This site poses a mixed chemical problem: greasy leucines lie among lysines, whose long hydrocarbon stems end in positive charges, so a binder must bury the one without stranding the other. The target is a SPOR domain-containing protein from Roseobacteraceae, and the binder is an antibody Fv. All structures and outcomes here are computed, and none has been tested experimentally.

Target: MTPQKRIPLSLLGAATGLILASLATGAQAACYVEFKAKKDNPLQLFHEVVRIEGPCTQANARAQLQQRLARQGITLLKVMSVRDE

Starting design: VH: QVQLQESGPGLVAPSQSLSITCTVSGFSLTSYDVNWVRQPPGKGLEWLGMITPSGSTYYNSALKSRLSISKDNSKSQVFLKMNSLHTDDTARYYCARDLQDVLDYWGQGTTLTVSS VL: DIVLTQSPASLSASVGETVTITCRASGNDEPDIAWYQQKQGKSPQLLVYYDKYLYDGVPSRFSGSGSGTQYSLKINSLQPDDFGSYYCQHTRKGITTFGGGTKLEIK

This is the structural model for those sequences.
């Protein structure tokens, strides 16, 4: 098993938004989204997995993550996968 | 002012060992991976391996029995060692900073000639 | 394991033309392709990352695109300074692979 190289999203002040989203889900099925993002000046690149609320679809993942990350000055680049648990 | 600079022996005899040093500045080896890449004269780029902030290493599988990558964080140096040199190992050797799977800064490279 | 196959291996074009270089990935994984330019006698320089994003300072006449197994670097309005070699690159699970390169000669 080869470890993945990445800068953890937790260094981005994980992030009160992410924690609050987790609390909001309650007992519902969990949806996990793997994504890539960037922050400029200086350029930082991110490859992370987070939980989202609502339908476990590419469209919902993109919309929800784009909003959350934008509050931190982070641009969503790509939703790599969505995984329903 | 991110900078990487390679230094090595220039000329080495076959069957000997290569040791090349990459000295970095403008970033910490505790925050970024560093990769080694070589280029034979007139040929393409060949990845050799890399070292992570924690010291984990990954190697080109075709070469891994002859390669060793290490570093000294306090000296801002990454080391490439290669044993049992062949004339096919003649190349320019680069180190490069890894920004989440892309190589955003490269050194100028140092040429190794393996010749009797 | 992904093999990256670049085409063409070499290419001649005139100043002002538009050229396209391709990188084909083996397998069904969607790679995130980076593109590098190497001018003669110089180190490679990052042009494009994650398929289509321009690195800082790269002119907008460069663009990357692709999906699935086929990726392209396009150079609009070719300039004399664009002469050199171009490489695609992918990293998966710590292992990095380069394409074989495309040598671009300007007439």
């Amino acid at each position: 098993m080869t470890p993945q190289k990445r800068i953890p999203l937790s260094l981005l002040g994980a992030a009160t938004g992410l924690i609050l989203a987790s609390l909001a889900t309650g007992a519902q099925a969990a949806c996990y989204v793997e994504f890539k993002a960037k922050k400029d000046n200086p350029l930082q690149l991110f490859h992370e997995v987070v939980r989202i609320e609502g339908p476990c679809t590419q469209a919902n993942a993109r919309a929800q993550l784009q909003q959350r990350l934008a509050r931190q000055g982070i641009t969503l680049l790509k939703v790599m996968s969505v995984r329903d648990e | 002012q991110v900078q990487l600079q390679e230094s090595g022996p220039g000329l080495v005899a076959p069957s000997q060992s290569l040791s090349i040093t990459c000295t970095v500045s403008g970033f910490s080896l505790t925050s970024y991976d560093v990769n080694w890449v070589r280029q034979p004269p007139g040929k393409g780029l060949e990845w050799l391996g890399m070292i992570t902030p924690s010291g984990s290493t990954y190697y080109n599988s075709a070469l891994k029995s002859r390669l060793s990558i290490s570093k000294d964080n306090s000296k801002s140096q990454v080391f490439l060692k290669m044993n049992s040199l062949h004339t096919d190992d003649t190349a320019r050797y680069y180190c490069a900073r890894d920004l989440q799977d892309v190589l955003d800064y490269w050194g100028q490279g140092t040429t190794l000639t393996v010749s009797s | 394991d992904i093999v990256l196959t670049q085409s063409p291996a070499s290419l001649s074009a005139s100043v002002g033309e538009t050229v396209t270089i391709t990188c084909r990935a083996s397998g069904n994984d969607e790679p995130d392709i980076a593109w590098y330019q190497q001018k003669q006698g110089k180190s490679p320089q990052l042009l494009v990352y994650y398929d289509k994003y321009l690195y800082d300072g790269v002119p907008s006449r460069f663009s990357g695109s692709g999906s699935g197994t086929q990726y392209s670097l396009k150079i609009n309005s070719l300039q004399p300074d664009d002469f050199g070699s171009y490489y695609c690159q992918h990293t998966r699970k710590g292992i990095t692979t380069f394409g074989g390169g495309t040598k671009l000669e300007i007439k």

Binder residues are marked HC (heavy chain) or LC (light chain) and numbered sequentially along each chain, not by an antibody scheme. Unmarked residues belong to the target. Each mutant is built on and compared with the baseline, the best design so far.

## Mutant 1

Can I order HC Pro53→Val with LC Asp51→Thr without worrying about losing binding?

Prediction: Yes, binding should improve, and both edits enter the baseline. HC position 53, in CDR-H2, makes no steady contact before or after. In CDR-L2, LC Thr51 gives up the aspartate's salt bridge to Lys78 and adds nothing. The contacts do not explain the gain, and neither edit can be credited alone.

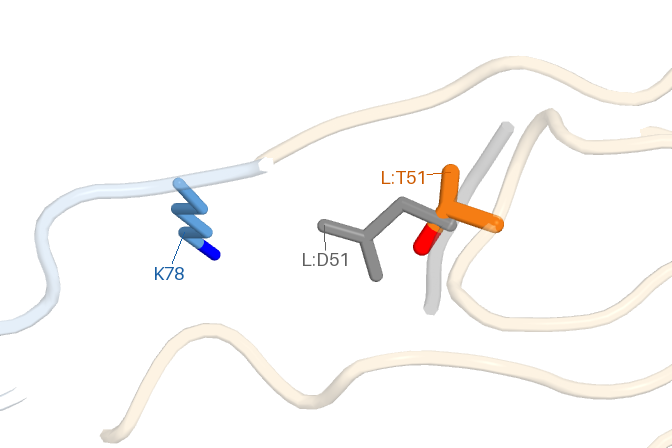
LC Asp51→Thr near Lys78, with the old side chain gray, the new one orange and the target's residues blue. The close-ups each come from a single predicted structure, whose polar contacts are dashed; some don't hold up in repeat predictions, and the text doesn't count them.

## Mutant 2

Is the interaction with the target likely to be reinforced by LC Asp32→Glu?

Prediction: No, it is likely undermined. LC Asp32, in CDR-L1, forms salt bridges with Lys36 and Lys78. Glutamate keeps the charge but only grazes both, and the pose shifts. One extra methylene seems to misplace the carboxylate.

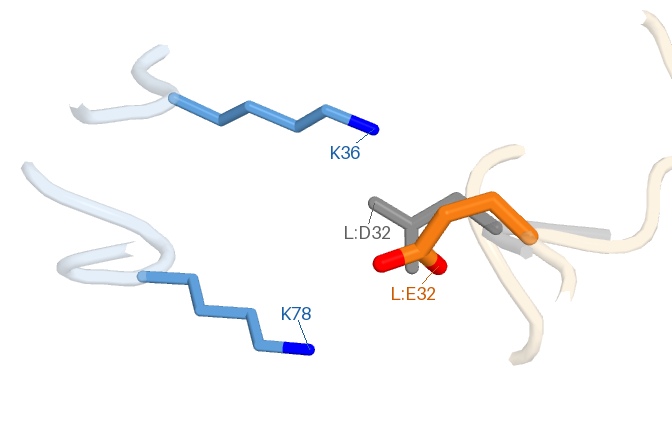
LC Asp32→Glu beside Lys36 and Lys78.

## Mutant 3

Which direction does the affinity for the target move with LC Asp32→Glu and LC Tyr50→Pro?

Prediction: Sharply downward. The baseline has LC Asp32's salt bridges and LC Tyr50, in CDR-L2, lying against Lys36, Leu45 and Leu77; the mutant cannot be placed reliably. The glutamate alone costs less, so proline probably adds damage by removing the ring or distorting the loop.

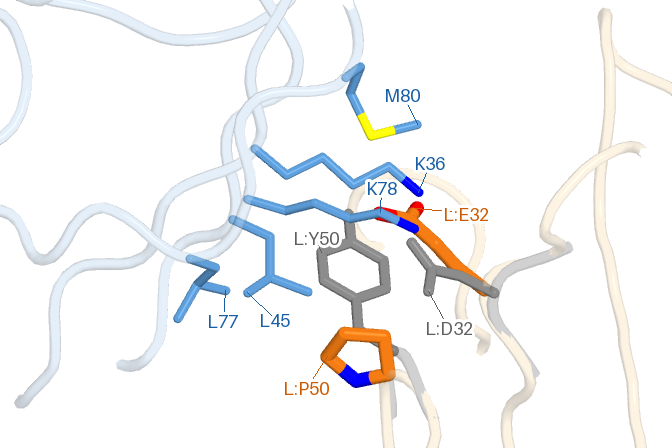
LC Asp32→Glu and LC Tyr50→Pro laid onto the baseline pose, near Lys36, Leu45, Leu77 and Lys78.

## Mutant 4

Can I order LC Tyr49→Leu without worrying about losing binding?

Prediction: No, binding likely drops steeply. LC Tyr49, a framework residue, rests on Leu43 and Leu45. With leucine, no dependable pose emerges. Hydrophobicity alone appears insufficient, perhaps because a branched chain cannot replace a broad, flat ring.

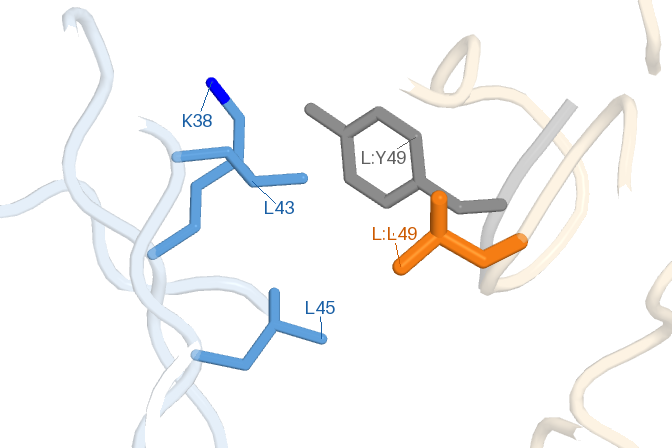
LC Tyr49→Leu with Lys38, Leu43 and Leu45.

## Mutant 5

Is the interaction likely to be reinforced by LC Asp32→Tyr?

Prediction: No, it is likely weakened. Tyrosine lies against Lys36 and Lys78 but cannot form their salt bridges. The pose shifts, HC Tyr58 meets Pro3, Gln4 and Lys5, and LC Asp56 escapes the like charge of Asp40. These apparent benefits fall short, suggesting that the lysines need a well-placed negative charge.

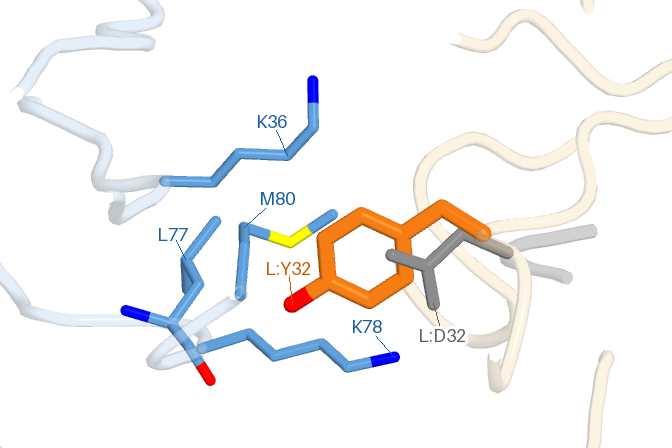
LC Asp32→Tyr among Lys36, Leu77, Lys78 and Met80.

## Mutant 6

Which way does affinity move with LC Tyr49→Phe and LC Tyr50→Ile?

Prediction: Nowhere; it stays about put, and the baseline stands. LC Phe49 still covers Leu43 and Leu45, so the hydroxyl looks dispensable. LC Ile50 keeps Lys36 but loses Leu45 and Leu77, while LC Tyr53 gains a hydrogen bond to the Leu77 backbone, which may compensate.

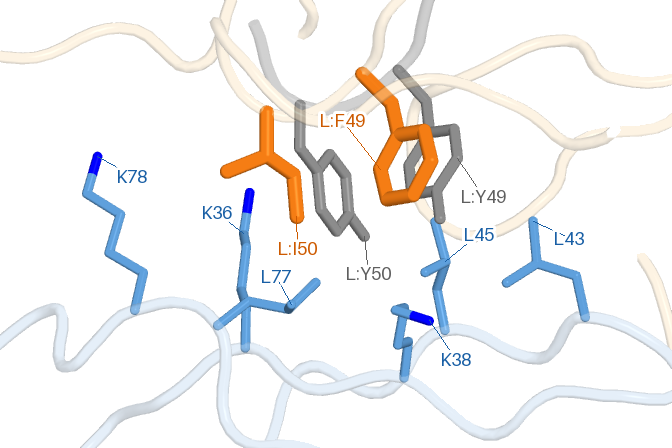
LC Tyr49→Phe and LC Tyr50→Ile facing Lys36, Leu43, Leu45 and Leu77.

## Mutant 7

Can I order HC Tyr58→His without worrying about losing binding?

Prediction: Yes, binding should hold steady, though the edit is not kept. The pose shifts, but neither ring at this CDR-H2 position touches the target consistently, so there is probably little to lose.

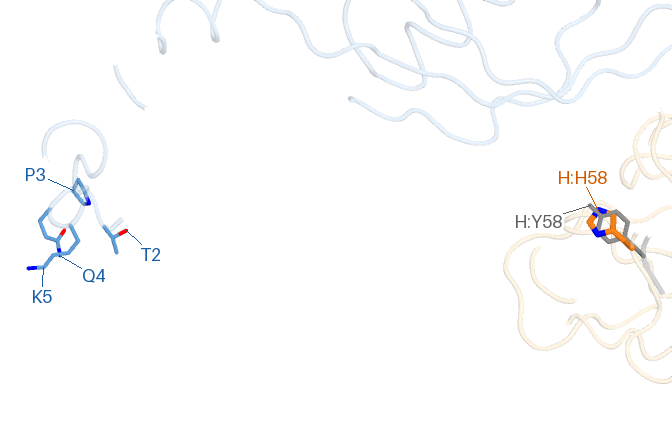
HC Tyr58→His near Thr2, Pro3, Gln4 and Lys5.

## Mutant 8

Is the interaction likely to be reinforced by LC Tyr50→Gln with LC Tyr53→Met?

Prediction: No, it is likely badly undermined. LC Gln50 retains Leu77 but loses Lys36 and Leu45; LC Met53, also in CDR-L2, retains Leu77 and adds Lys38. In the shifted pose, LC Tyr49 also reaches Lys38, and the LC Glu30 backbone hydrogen-bonds to Lys78. Two flexible chains may cover this patch less well than two rings, but the blame cannot be divided.

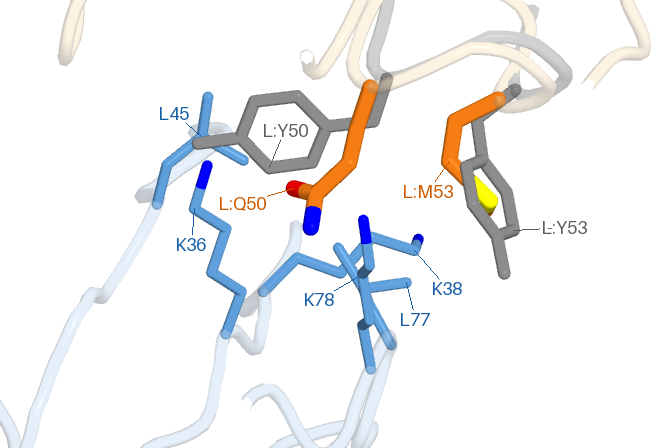
LC Tyr50→Gln and LC Tyr53→Met with Lys36, Lys38, Leu45 and Leu77.

## Mutant 9

Which direction does affinity move with HC Asp33→Ala?

Prediction: Upward, and the edit joins the baseline. HC Asp33, in CDR-H1, has no steady partner, whereas alanine nestles against Lys5. The pose shifts, bringing HC Asp98 onto Lys5, HC Tyr58 onto Pro3 and HC Gln100 onto Phe46. A small, uncharged side chain plausibly lets the target's N-terminal loop settle closer.

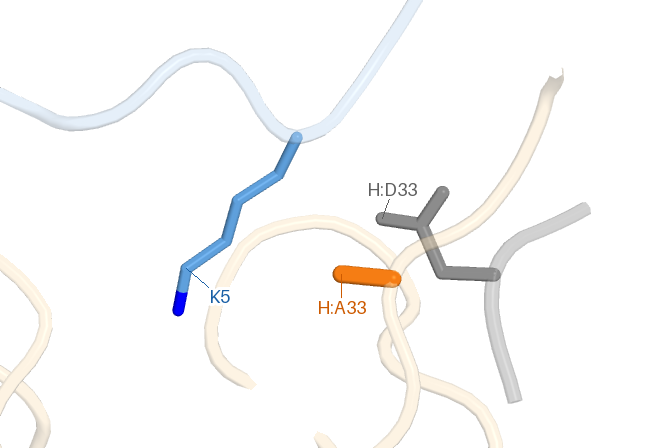
HC Asp33→Ala beside Lys5.

## Mutant 10

Can I order HC Gln100→Val without worrying about losing binding?

Prediction: Yes, binding should be roughly unchanged, so the baseline stays. HC Gln100, in CDR-H3, touches Leu45, Phe46 and His47. Valine keeps Leu45 and trades the others for Arg6, apparently an even exchange.

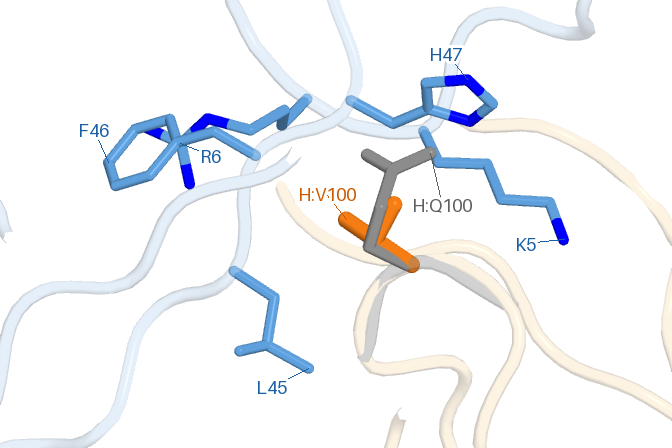
HC Gln100→Val with Arg6, Leu45, Phe46 and His47.

## Mutant 11

Is the interaction likely to be reinforced by LC Lys93→Trp?

Prediction: No, it is likely left as is, and the edit is dropped. LC Lys93, in CDR-L3, only brushes Met1 and Pro3. Tryptophan leans on Met1, but a chain terminus may be too mobile to reward that contact.

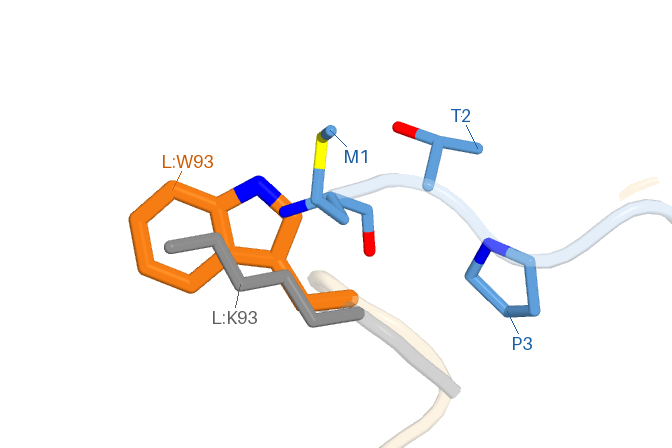
LC Lys93→Trp near Met1, Thr2 and Pro3.

## Mutant 12

Which way does affinity move with HC Val53→Ser?

Prediction: Nowhere much, and valine remains. HC Val53 by now sits against Gln4, while the smaller, polar serine merely skims Gln4 and Lys5. That packing seems to contribute little.

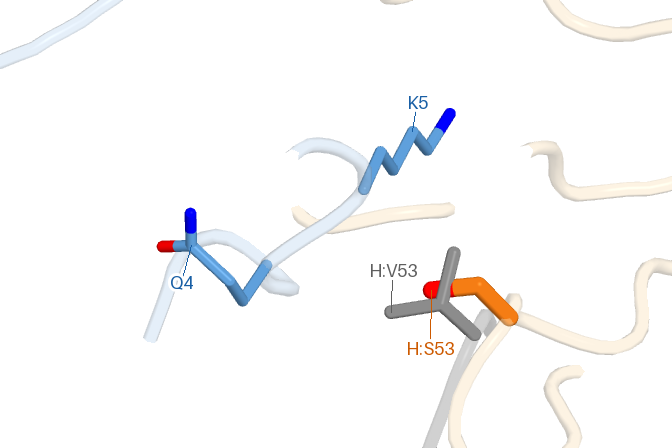
HC Val53→Ser beside Gln4 and Lys5.

## Mutant 13

Can I order LC Tyr49→Phe with LC Tyr55→Asp without worrying about losing binding?

Prediction: No, binding likely falls sharply. LC Phe49 keeps Leu43 and Leu45 and adds Lys38. In CDR-L2, LC Asp55 hardly reaches Leu43, which the tyrosine covers, and HC Gln100 loses Phe46 and His47. Since mutant 6 tolerates the phenylalanine, the likelier cause is putting a charge beside Leu43 in place of a ring, though that edit is not tested alone.

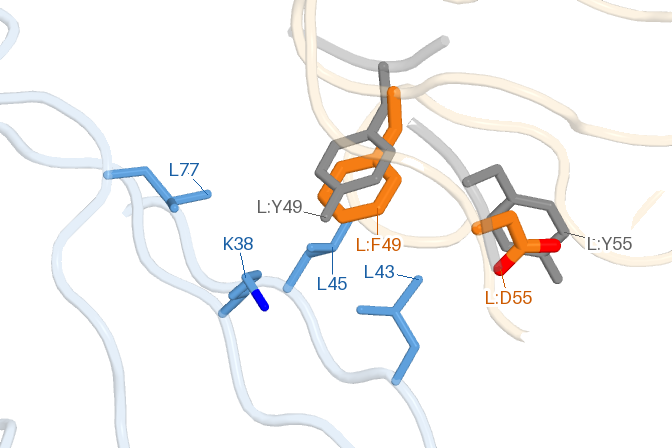
LC Tyr49→Phe and LC Tyr55→Asp with Lys38, Leu43 and Leu45.

## Mutant 14

Is the interaction likely to be reinforced by HC Val102→Asn?

Prediction: Yes, it is likely reinforced, and this becomes the baseline. Both side chains at this CDR-H3 position only graze Leu45, and HC Gln100 loses Phe46 and His47. The contacts leave the gain unexplained.

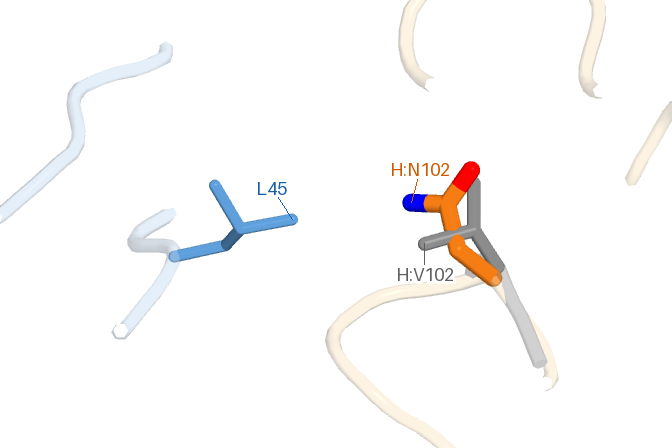
HC Val102→Asn near Leu45.

## Mutant 15

Which direction does affinity move with HC Ala33→Asp?

Prediction: Downward, so alanine stays. HC Ala33 lightly touches Lys5 in this baseline. Aspartate forms a salt bridge with Arg6, but the pose shifts: HC Met50 and HC Tyr58 lose Pro3, and HC Val53 loses Gln4. As mutant 9 suggests, aspartate here seems to keep the N-terminal loop from seating well.

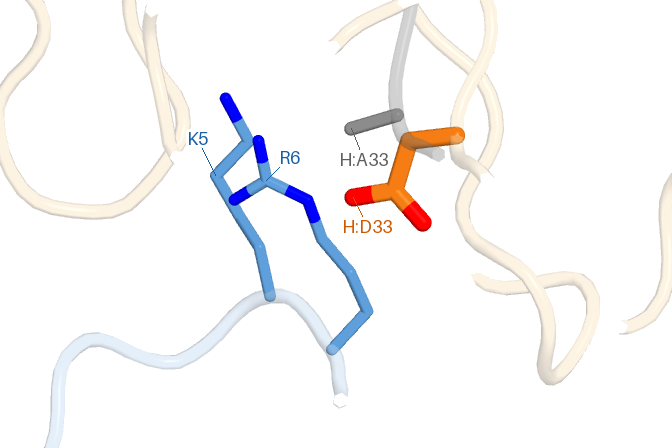
HC Ala33→Asp with Lys5 and Arg6.

## What the predictions favor

The best design is mutant 14, carrying HC Asp33→Ala, HC Pro53→Val, HC Val102→Asn and LC Asp51→Thr. It is predicted to bind far better than the start, with a confidently modelled interface.

Final design: VH: QVQLQESGPGLVAPSQSLSITCTVSGFSLTSYAVNWVRQPPGKGLEWLGMITVSGSTYYNSALKSRLSISKDNSKSQVFLKMNSLHTDDTARYYCARDLQDNLDYWGQGTTLTVSS VL: DIVLTQSPASLSASVGETVTITCRASGNDEPDIAWYQQKQGKSPQLLVYYTKYLYDGVPSRFSGSGSGTQYSLKINSLQPDDFGSYYCQHTRKGITTFGGGTKLEIK

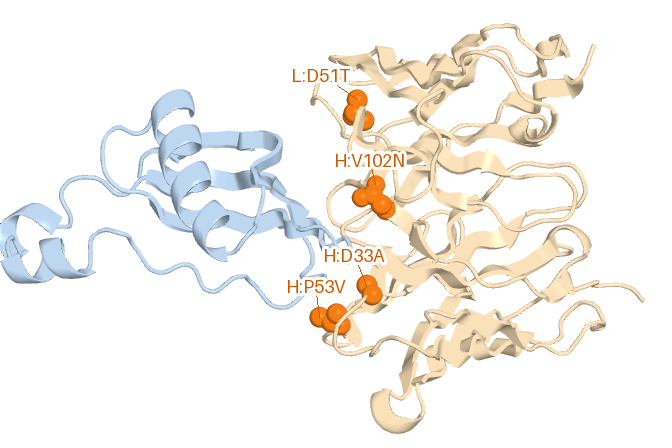
The final complex, target pale blue and binder pale orange, with side chains that differ from the start as orange spheres.

The predictions favor nonpolar cover for Leu43, Leu45 and Leu77, supplied by LC Tyr49, LC Tyr50, LC Tyr53, LC Tyr55 and HC Leu99. LC position 49 appears to need an aromatic ring, while LC position 50 accepts isoleucine, at least alongside LC Phe49. Lys36 and Lys78 are best served by the short acid LC Asp32.

At the N-terminal loop, they favor small, neutral HC Ala33. In the final model, Lys5 forms salt bridges with HC Asp98 and HC Asp101, and HC Met50 and HC Tyr58 rest on Pro3. HC Asn102 is favored for unclear reasons, and the single swaps tried at HC positions 53, 58 and 100 and LC position 93 change little.

They disfavor lengthening or neutralizing LC Asp32, putting leucine at LC position 49, and restoring HC Asp33 despite its salt bridge. The paired edits also caution against proline, polar or charged replacements for the CDR-L2 tyrosines.